# Fitting a nanobody to a DUF5615 domain-containing protein

How can one binder cover greasy side chains while also satisfying nearby charges and backbone groups? This site on a DUF5615 domain-containing protein poses that problem, mixing helix leucines, a hydrophobic strand and charged loop residues.

Target sequence: MALAYYFDVHIPRAIKNGLLLKGIDVLTSQDDDTSLLSDFEILKRATEKNRVMVSFDDDLLSIAANLISKGDKFGGLIYAHPMRITIGKCVKDLELIALSLLPDEMKNQIIFLPLKSDV

Starting nanobody: QVQLVESGGGSAQPGGSLRLSCAVSGSRFSSGIVGWFRQAPGKQRELVARIKMRVDDANYADSVKGRFTISRDNGWNTVYLQSNSLKPEDSAVYYCNVLTPPSAFRNLETYWGQGTQVTVSS

Predicted structure:
Amino acid sequence: MALAYYFDVHIPRAIKNGLLLKGIDVLTSQDDDTSLLSDFEILKRATEKNRVMVSFDDDLLSIAANLISKGDKFGGLIYAHPMRITIGKCVKDLELIALSLLPDEMKNQIIFLPLKSDV
Amino acid sequence: QVQLVESGGGSAQPGGSLRLSCAVSGSRFSSGIVGWFRQAPGKQRELVARIKMRVDDANYADSVKGRFTISRDNGWNTVYLQSNSLKPEDSAVYYCNVLTPPSAFRNLETYWGQGTQVTVSS
């Protein structure tokens, strides 16, 4: 089974649509009616739904890093700076991660996109 | 730098077997995740099997469970896919993929091989 994702409000719809076409399960803050929650609350919500958080937000990155430093648990974060990734690369990388990793392997992890690819 | 070389592809009859190999050169991936993916013409690339190298933990796509086995050699430089009871639907280019886990000093990285063709006659 592929990983399921939770997108914050800033992720472009084209990325969600690209992943849905590939059969990857994506829930957004808009879908879950959580667009007004704080960054900490939305990360907690994603964890409660057994989903990996995907975000372009530096504040979410800081919160995840703080949880790791304190030994607190969360379902994982995949972060990208929107100025440093194309829509296509983002979809490709998120698909690979979803197909290759299990939920336990994403727990308490931060992954940065774009992934380095040498082949 | 990391290079992945797939081998062992070829032709088989239905019900036959092939053993695919993925050799890693240039580095060791004892803590990584190695996956076999396949892609048939006009279809999306799909995961076939993956193994977490450090703990020898393997998982399979439903379409190959009970027929395919992923394994590693003792040196952890080669990953195998033993592909038994082959069906025409298994015909595809098979690719090896390596994911290296993130750490304090590095992000997750990904590497792909060039692919090896598997053809199962009808």

The structures and the effect of every mutation are computed predictions, not measurements. Numbering is sequential along each chain, and residues belong to the nanobody unless labelled as the target's. Each trial modifies the best design so far, called the working design, and is compared with it.

## Trial 1

Q: What do L99K and Y111L, both in CDR3, do?

A: Predicted binding is far weaker, and the mutations are dropped. The nanobody's L99 rests against target L96, S100 and L101, and Y111 lies against target D118. The variant cannot be placed reliably, so its contacts are unknown. A plausible cost is bringing a charged lysine into a mostly hydrophobic patch, although Y111L may contribute.

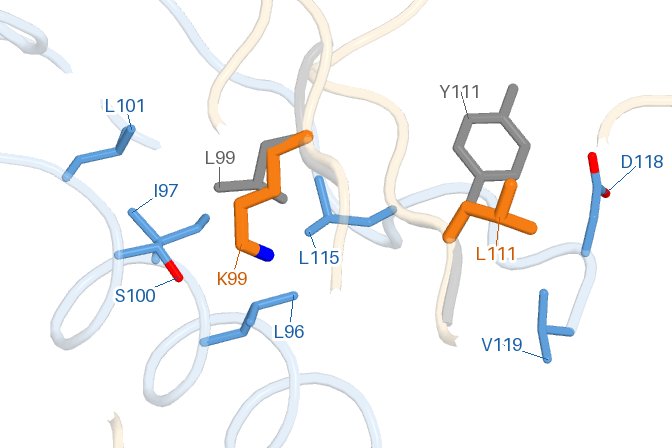
L99K and Y111L laid onto the earlier design's pose near target L96, L101 and D118, with old side chains gray, new ones orange and target residues blue. Here and below, any dashes link polar atoms that lie close in one sampled model; the text goes by what most predictions agree on, which may be fewer bonds.

## Trial 2

Q: How does R50K in CDR2 fare with N97R and Y111F in CDR3?

A: The variant is expected to be a much weaker binder and is set aside. R50 hydrogen-bonds to the backbone of target S100, leans on target L102 and forms a salt bridge with target E105. N97 only grazes target L96 and S100. No dependable complex emerges. Lysine may lack arginine's reach, or R97 may crowd the helix, but neither effect can be separated from removing Y111's hydroxyl.

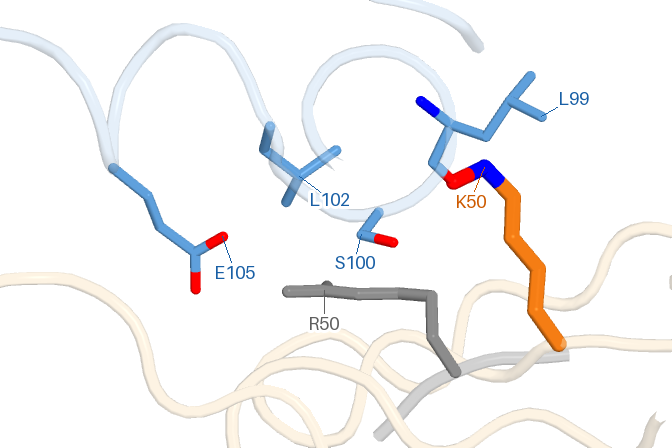
R50K beside target S100, L102 and E105.

## Trial 3

Q: What follows from I33V in CDR1 and N97Y in CDR3?

A: Predicted binding is essentially unchanged, so the working design stays. The shorter V33 gives up target L101 and just brushes target S100. Y97 meets target L96 and hydrogen-bonds to target S100. Framework Q44 and R45 gain hydrogen bonds, but R50 loses target L102 and its salt bridge, and L108 loses target I97. The gains and losses may cancel.

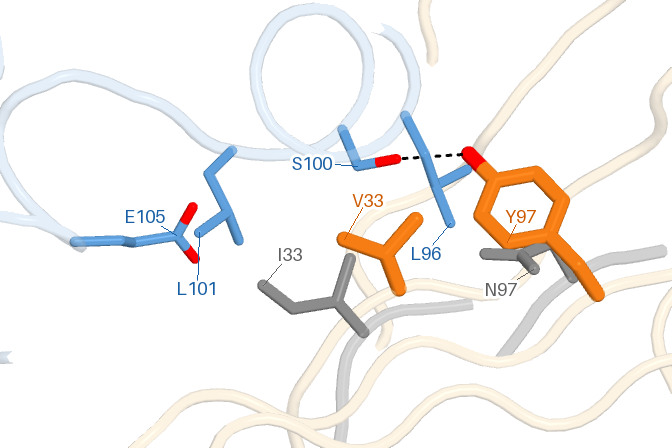
N97Y and I33V near target L96, S100 and L101.

## Trial 4

Q: What happens when CDR3 takes N107S and E109L?

A: The predicted effect is neutral, and neither is kept. N107 lies against target F112 and hydrogen-bonds to its backbone, whereas serine only skims it. L109 contacts target K116 as glutamate did. Nearby, P102 gains target I111 and S103 hydrogen-bonds to target Q109, while some packing elsewhere in CDR3 disappears. This stretch seems able to trade one contact for another.

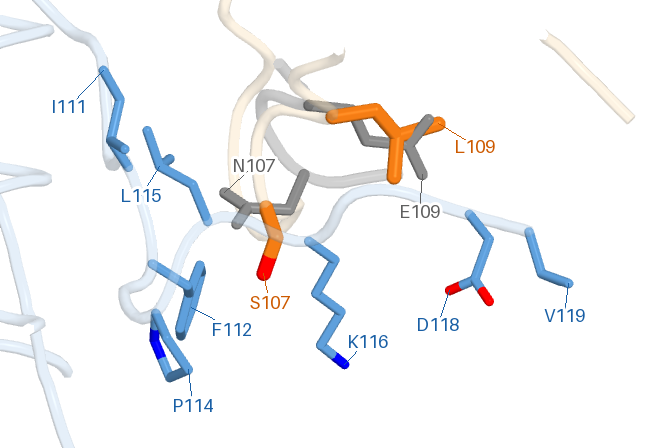
N107S and E109L near target I111, F112 and K116.

## Trial 5

Q: What is the effect of R50I in CDR2 with L108F and Y111F in CDR3?

A: Predicted binding is sharply reduced, and the set is discarded. Isoleucine cannot supply R50's side-chain hydrogen bonding or charge. L108 nestles among target I97, I111 and L115, where a rigid ring may fit poorly. With no trustworthy structure for the variant, these explanations remain inferences, and Y111F may also matter.

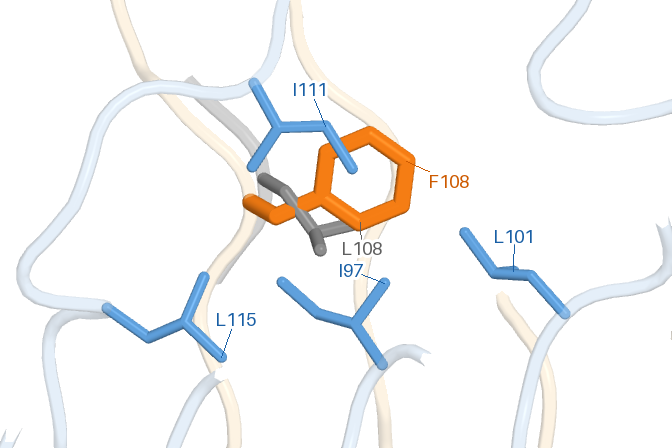
L108F among target I97, L101, I111 and L115.

## Trial 6

Q: How do K52R in CDR2 and N107E and T110S in CDR3 perform together?

A: Predicted binding stays about the same, and they are not carried forward. R52 preserves lysine's salt bridge to target E105, while E107 lets go of target F112. Lacking threonine's methyl group, S110 loses target L96 and S117 but keeps target L115 and the backbone-to-backbone hydrogen bond with target K116. N59 gains target L102. The methyl appears dispensable.

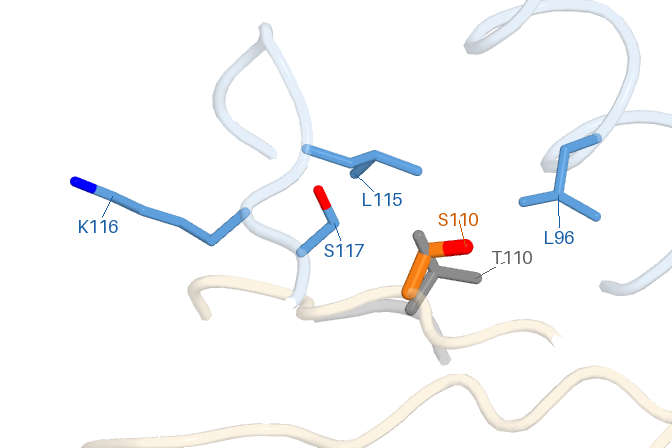
T110S beside target L96, L115, K116 and S117.

## Trial 7

Q: What comes of I33Y in CDR1 with T110M and Y111L in CDR3?

A: The predicted effect is strongly negative, so the working design stands. Y33 exchanges packing against target L101 for a hydrogen bond to target E105. M110 retains target L96 but loses target L115, S117 and the backbone bond to target K116. L111 scarcely reaches target D118. The long methionine may push the two backbones apart, though no mutation is tested alone.

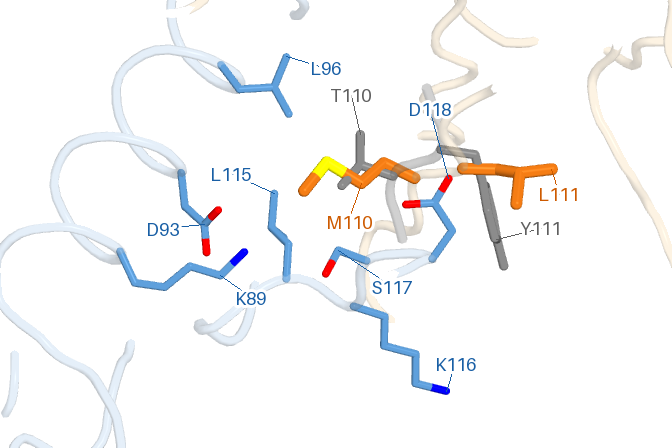
T110M and Y111L near target L96, L115, K116 and D118.

## Trial 8

Q: What do the CDR3 mutations L108K and T110V do?

A: This variant is expected to be a far weaker binder and is dropped. Its position on the target is uncertain. Lysine would bring a charge to the hydrophobic cluster of target I97, I111 and L115. Valine is about the size of threonine, so any cost at position 110 may reflect the missing hydroxyl more than bulk.

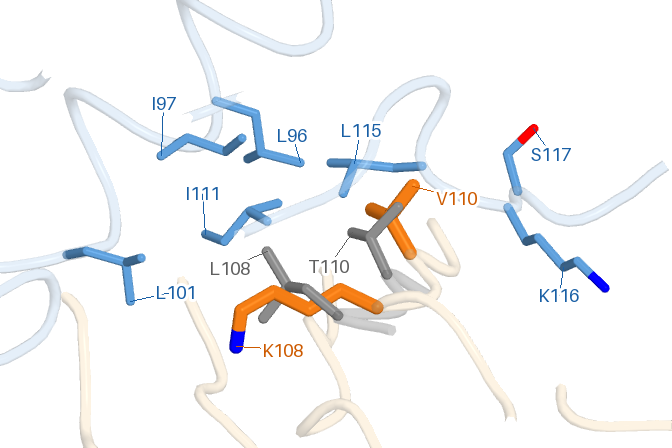
T110V and L108K near target I97, I111, L115 and K116.

## Trial 9

Q: How does the design respond to P102Y and T110L in CDR3?

A: Predicted binding is much weaker, and neither is retained. P102 makes only glancing contact with target Q109 and I110, but its ring may shape the loop. Leucine replaces a small polar residue where the nanobody pairs with the backbone of target K116. Either could disturb CDR3, and there is no reliable complex to show which.

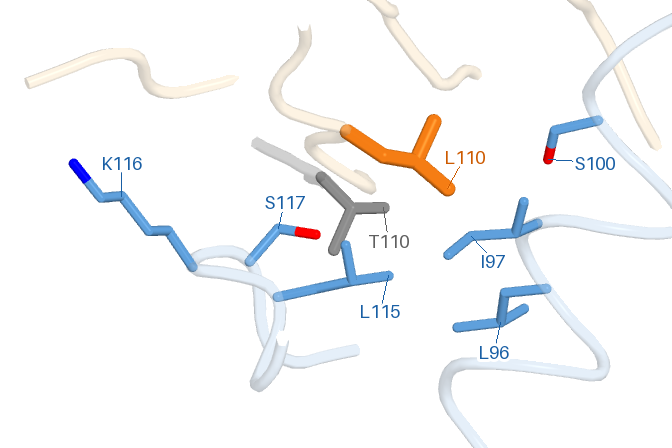
T110L beside target L96, L115 and K116.

## Trial 10

Q: What results from pairing R50K in CDR2 with Y111N in CDR3?

A: Predicted binding is reduced, and the pair is left behind. K50 still hydrogen-bonds to the backbone of target S100 but loses target L102 and the salt bridge to target E105. N111 stays against target D118 and adds a hydrogen bond to its backbone, while T110 loses target S117. Arginine's lost contacts plausibly outweigh the new bond.

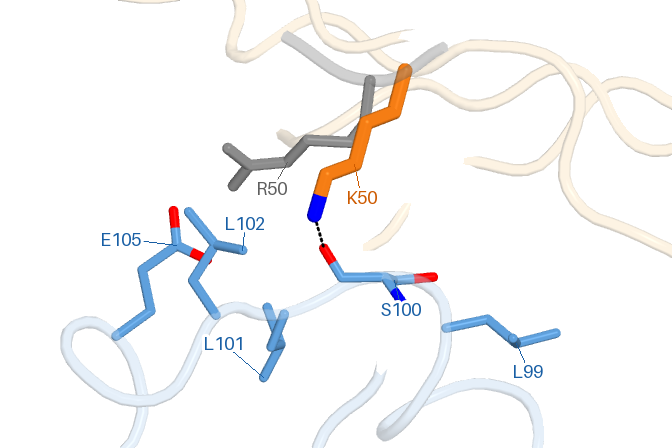
R50K near target S100, L102 and E105.

## Trial 11

Q: What happens with I33L in CDR1 and K52F in CDR2?

A: The predicted effect is heavily negative, and both are rejected. The variant has no dependable placement. Phenylalanine cannot reproduce K52's salt bridge with target E105, and leucine's different branching may suit target L101 less well than isoleucine's does.

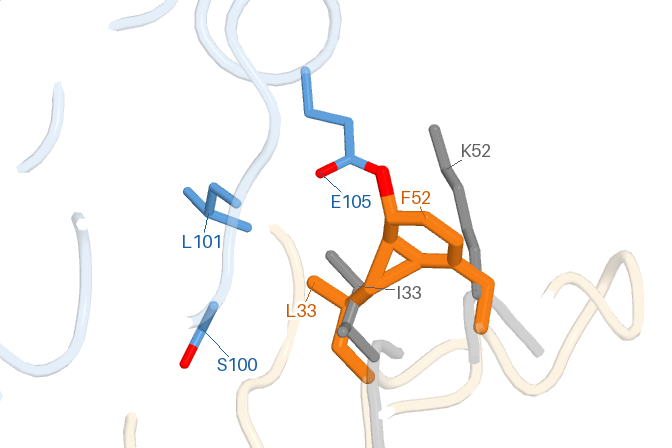
I33L and K52F near target S100, L101 and E105.

## Trial 12

Q: How does CDR3 fare with N97D, L99S and T110H?

A: Predicted binding is greatly reduced, leaving the working design as it was. The new contacts cannot be read reliably, but the old residues all border target L96. Aspartate adds charge beside that leucine, serine removes hydrophobic cover, and histidine adds a ring at the backbone pairing. Any of these could be responsible.

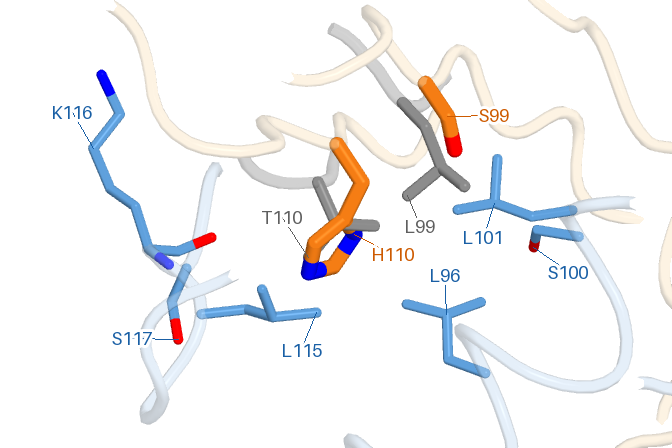
T110H and L99S near target L96, L101, L115 and K116.

## Trial 13

Q: What do R50N in CDR2 and L99Q and Y111Q in CDR3 bring?

A: The result is expected to be a much weaker binder and is not kept. No convincing complex is predicted. Neutral amides replace the charge facing target E105, the leucine covering target L96 and L101, and the ring against target D118. Hydrogen-bonding capacity alone is probably a poor substitute for this mixture.

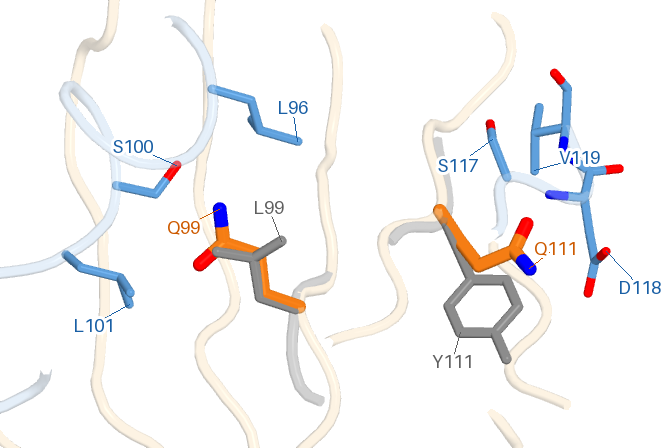
L99Q and Y111Q laid onto the earlier design's pose near target L96, L101 and D118.

## Trial 14

Q: What is the effect of R106Y and T110S in CDR3?

A: Predicted binding is stronger, and both enter the working design. R106 has no stable partner, whereas Y106 lightly touches target F112. S110 keeps target L115 and the backbone bond to target K116, giving up target L96 and S117. N59 gains target L102 and N97 gains target L96, while L99 loses target S100 and L108 loses target I97. Since T110S was part of a neutral set in trial 6, tyrosine may be the useful change, but it is not isolated and its faint contact explains little.

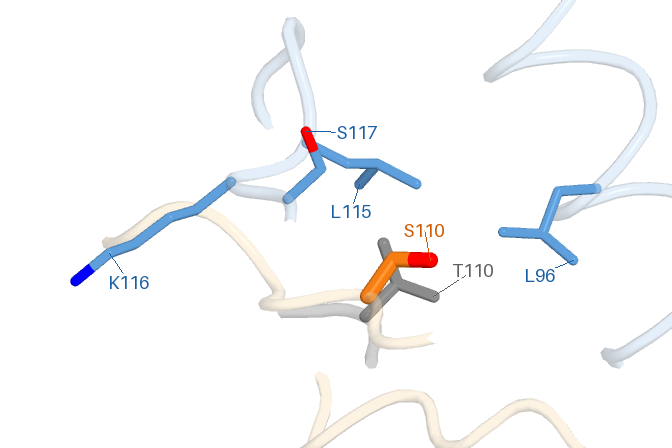
T110S near target L96, L115, K116 and S117.

## Trial 15

Q: What follows from P102R, L108I and E109D in CDR3?

A: The predicted effect is positive, and all three are carried forward. Position 102 shifts its light contact from target Q109 to target K116. I108 holds target I111 and L115 and a backbone bond to target K116, just as L108 does in the working design. D109, like glutamate, lies against target K116. The clearest gain is a backbone-to-backbone hydrogen bond between Y106 and target F112, suggesting that the loop settles better along the strand.

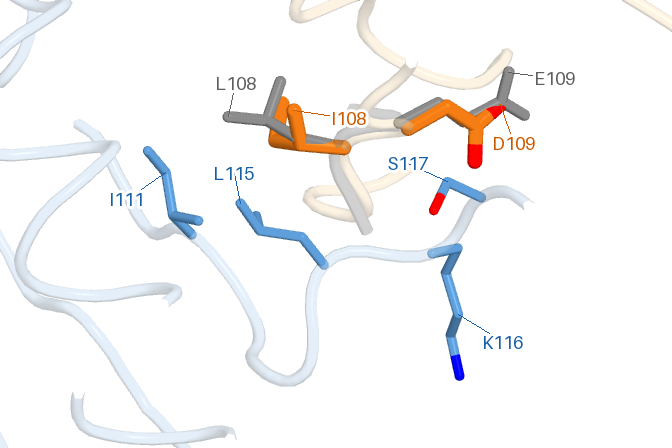
L108I and E109D beside target I111, L115 and K116.

## Trial 16

Q: How do I33V in CDR1 and N107E in CDR3 perform as a pair?

A: Predicted binding is improved, and both join the working design. V33 keeps target L101 and adds target S100. E107 grazes target F112, as N107 did, and also target K116, which D109 no longer contacts. A snugger valine or attraction between glutamate and lysine could help. Each mutation appeared earlier in a neutral trial, so its value may depend on the surrounding sequence.

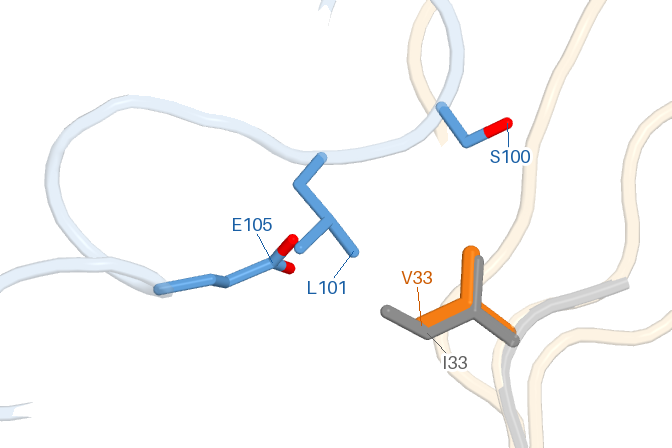
I33V near target S100, L101 and E105.

## Trial 17

Q: What do S30T in CDR1 and K52R in CDR2 do?

A: Predicted binding is about the same, and neither is adopted. Position 30 has no lasting target contact with either side chain. In the working design K52 touches target E105 without a salt bridge, and R52 forms one. That bridge may add little because R50 already pairs with the same glutamate.

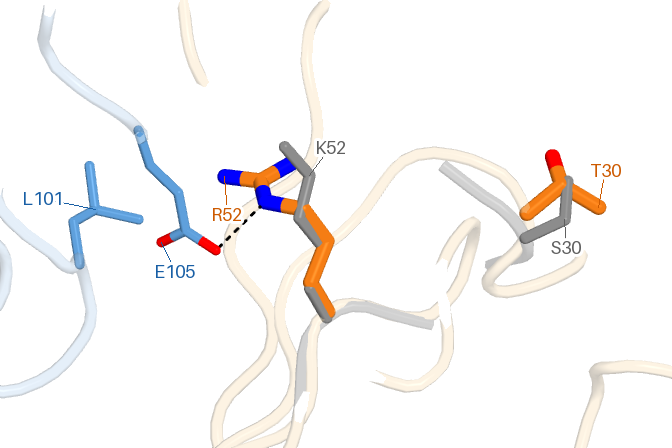
K52R and S30T with target L101 and E105.

## The final design

The best design comes from trial 16 and is expected to be a far stronger binder than the start. It carries I33V, P102R, R106Y, N107E, L108I, E109D and T110S, and its interface is predicted with confidence.

Final sequence: QVQLVESGGGSAQPGGSLRLSCAVSGSRFSSGVVGWFRQAPGKQRELVARIKMRVDDANYADSVKGRFTISRDNGWNTVYLQSNSLKPEDSAVYYCNVLTPRSAFYEIDSYWGQGTQVTVSS

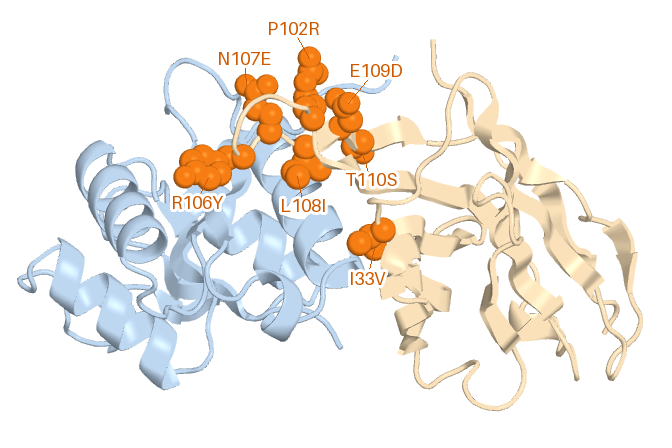
The whole final complex, with the target pale blue, the nanobody pale orange and side chains that differ from the start as orange spheres.

## What this target wants from a binder

The predictions favor hydrophobic cover for the target's leucines. Framework F37 and W112 and CDR3 L99 meet target L96, F37 and L47 meet target L99, and V33 meets target L101. Beside this patch they favor arginine at 50, which engages target S100, L102 and E105 at once, and either lysine or arginine at 52.

Along CDR3, they favor backbone pairing with target F112 and K116, supported by tyrosine at 106, a branched aliphatic residue at 108 and a small hydroxyl-bearing residue at 110. Positions 107 and 109 accept more varied chemistry.

The predictions argue against replacing R50, putting polar residues at 99, lysine or phenylalanine at 108, or bulky or nonpolar residues at 110. Tyrosine or leucine at 33 and phenylalanine at 52 also appear only in disfavored variants. So do all replacements of Y111, though always alongside a mutation at 50, 99 or 110. Because every trial combines mutations, each of these preferences is an inference.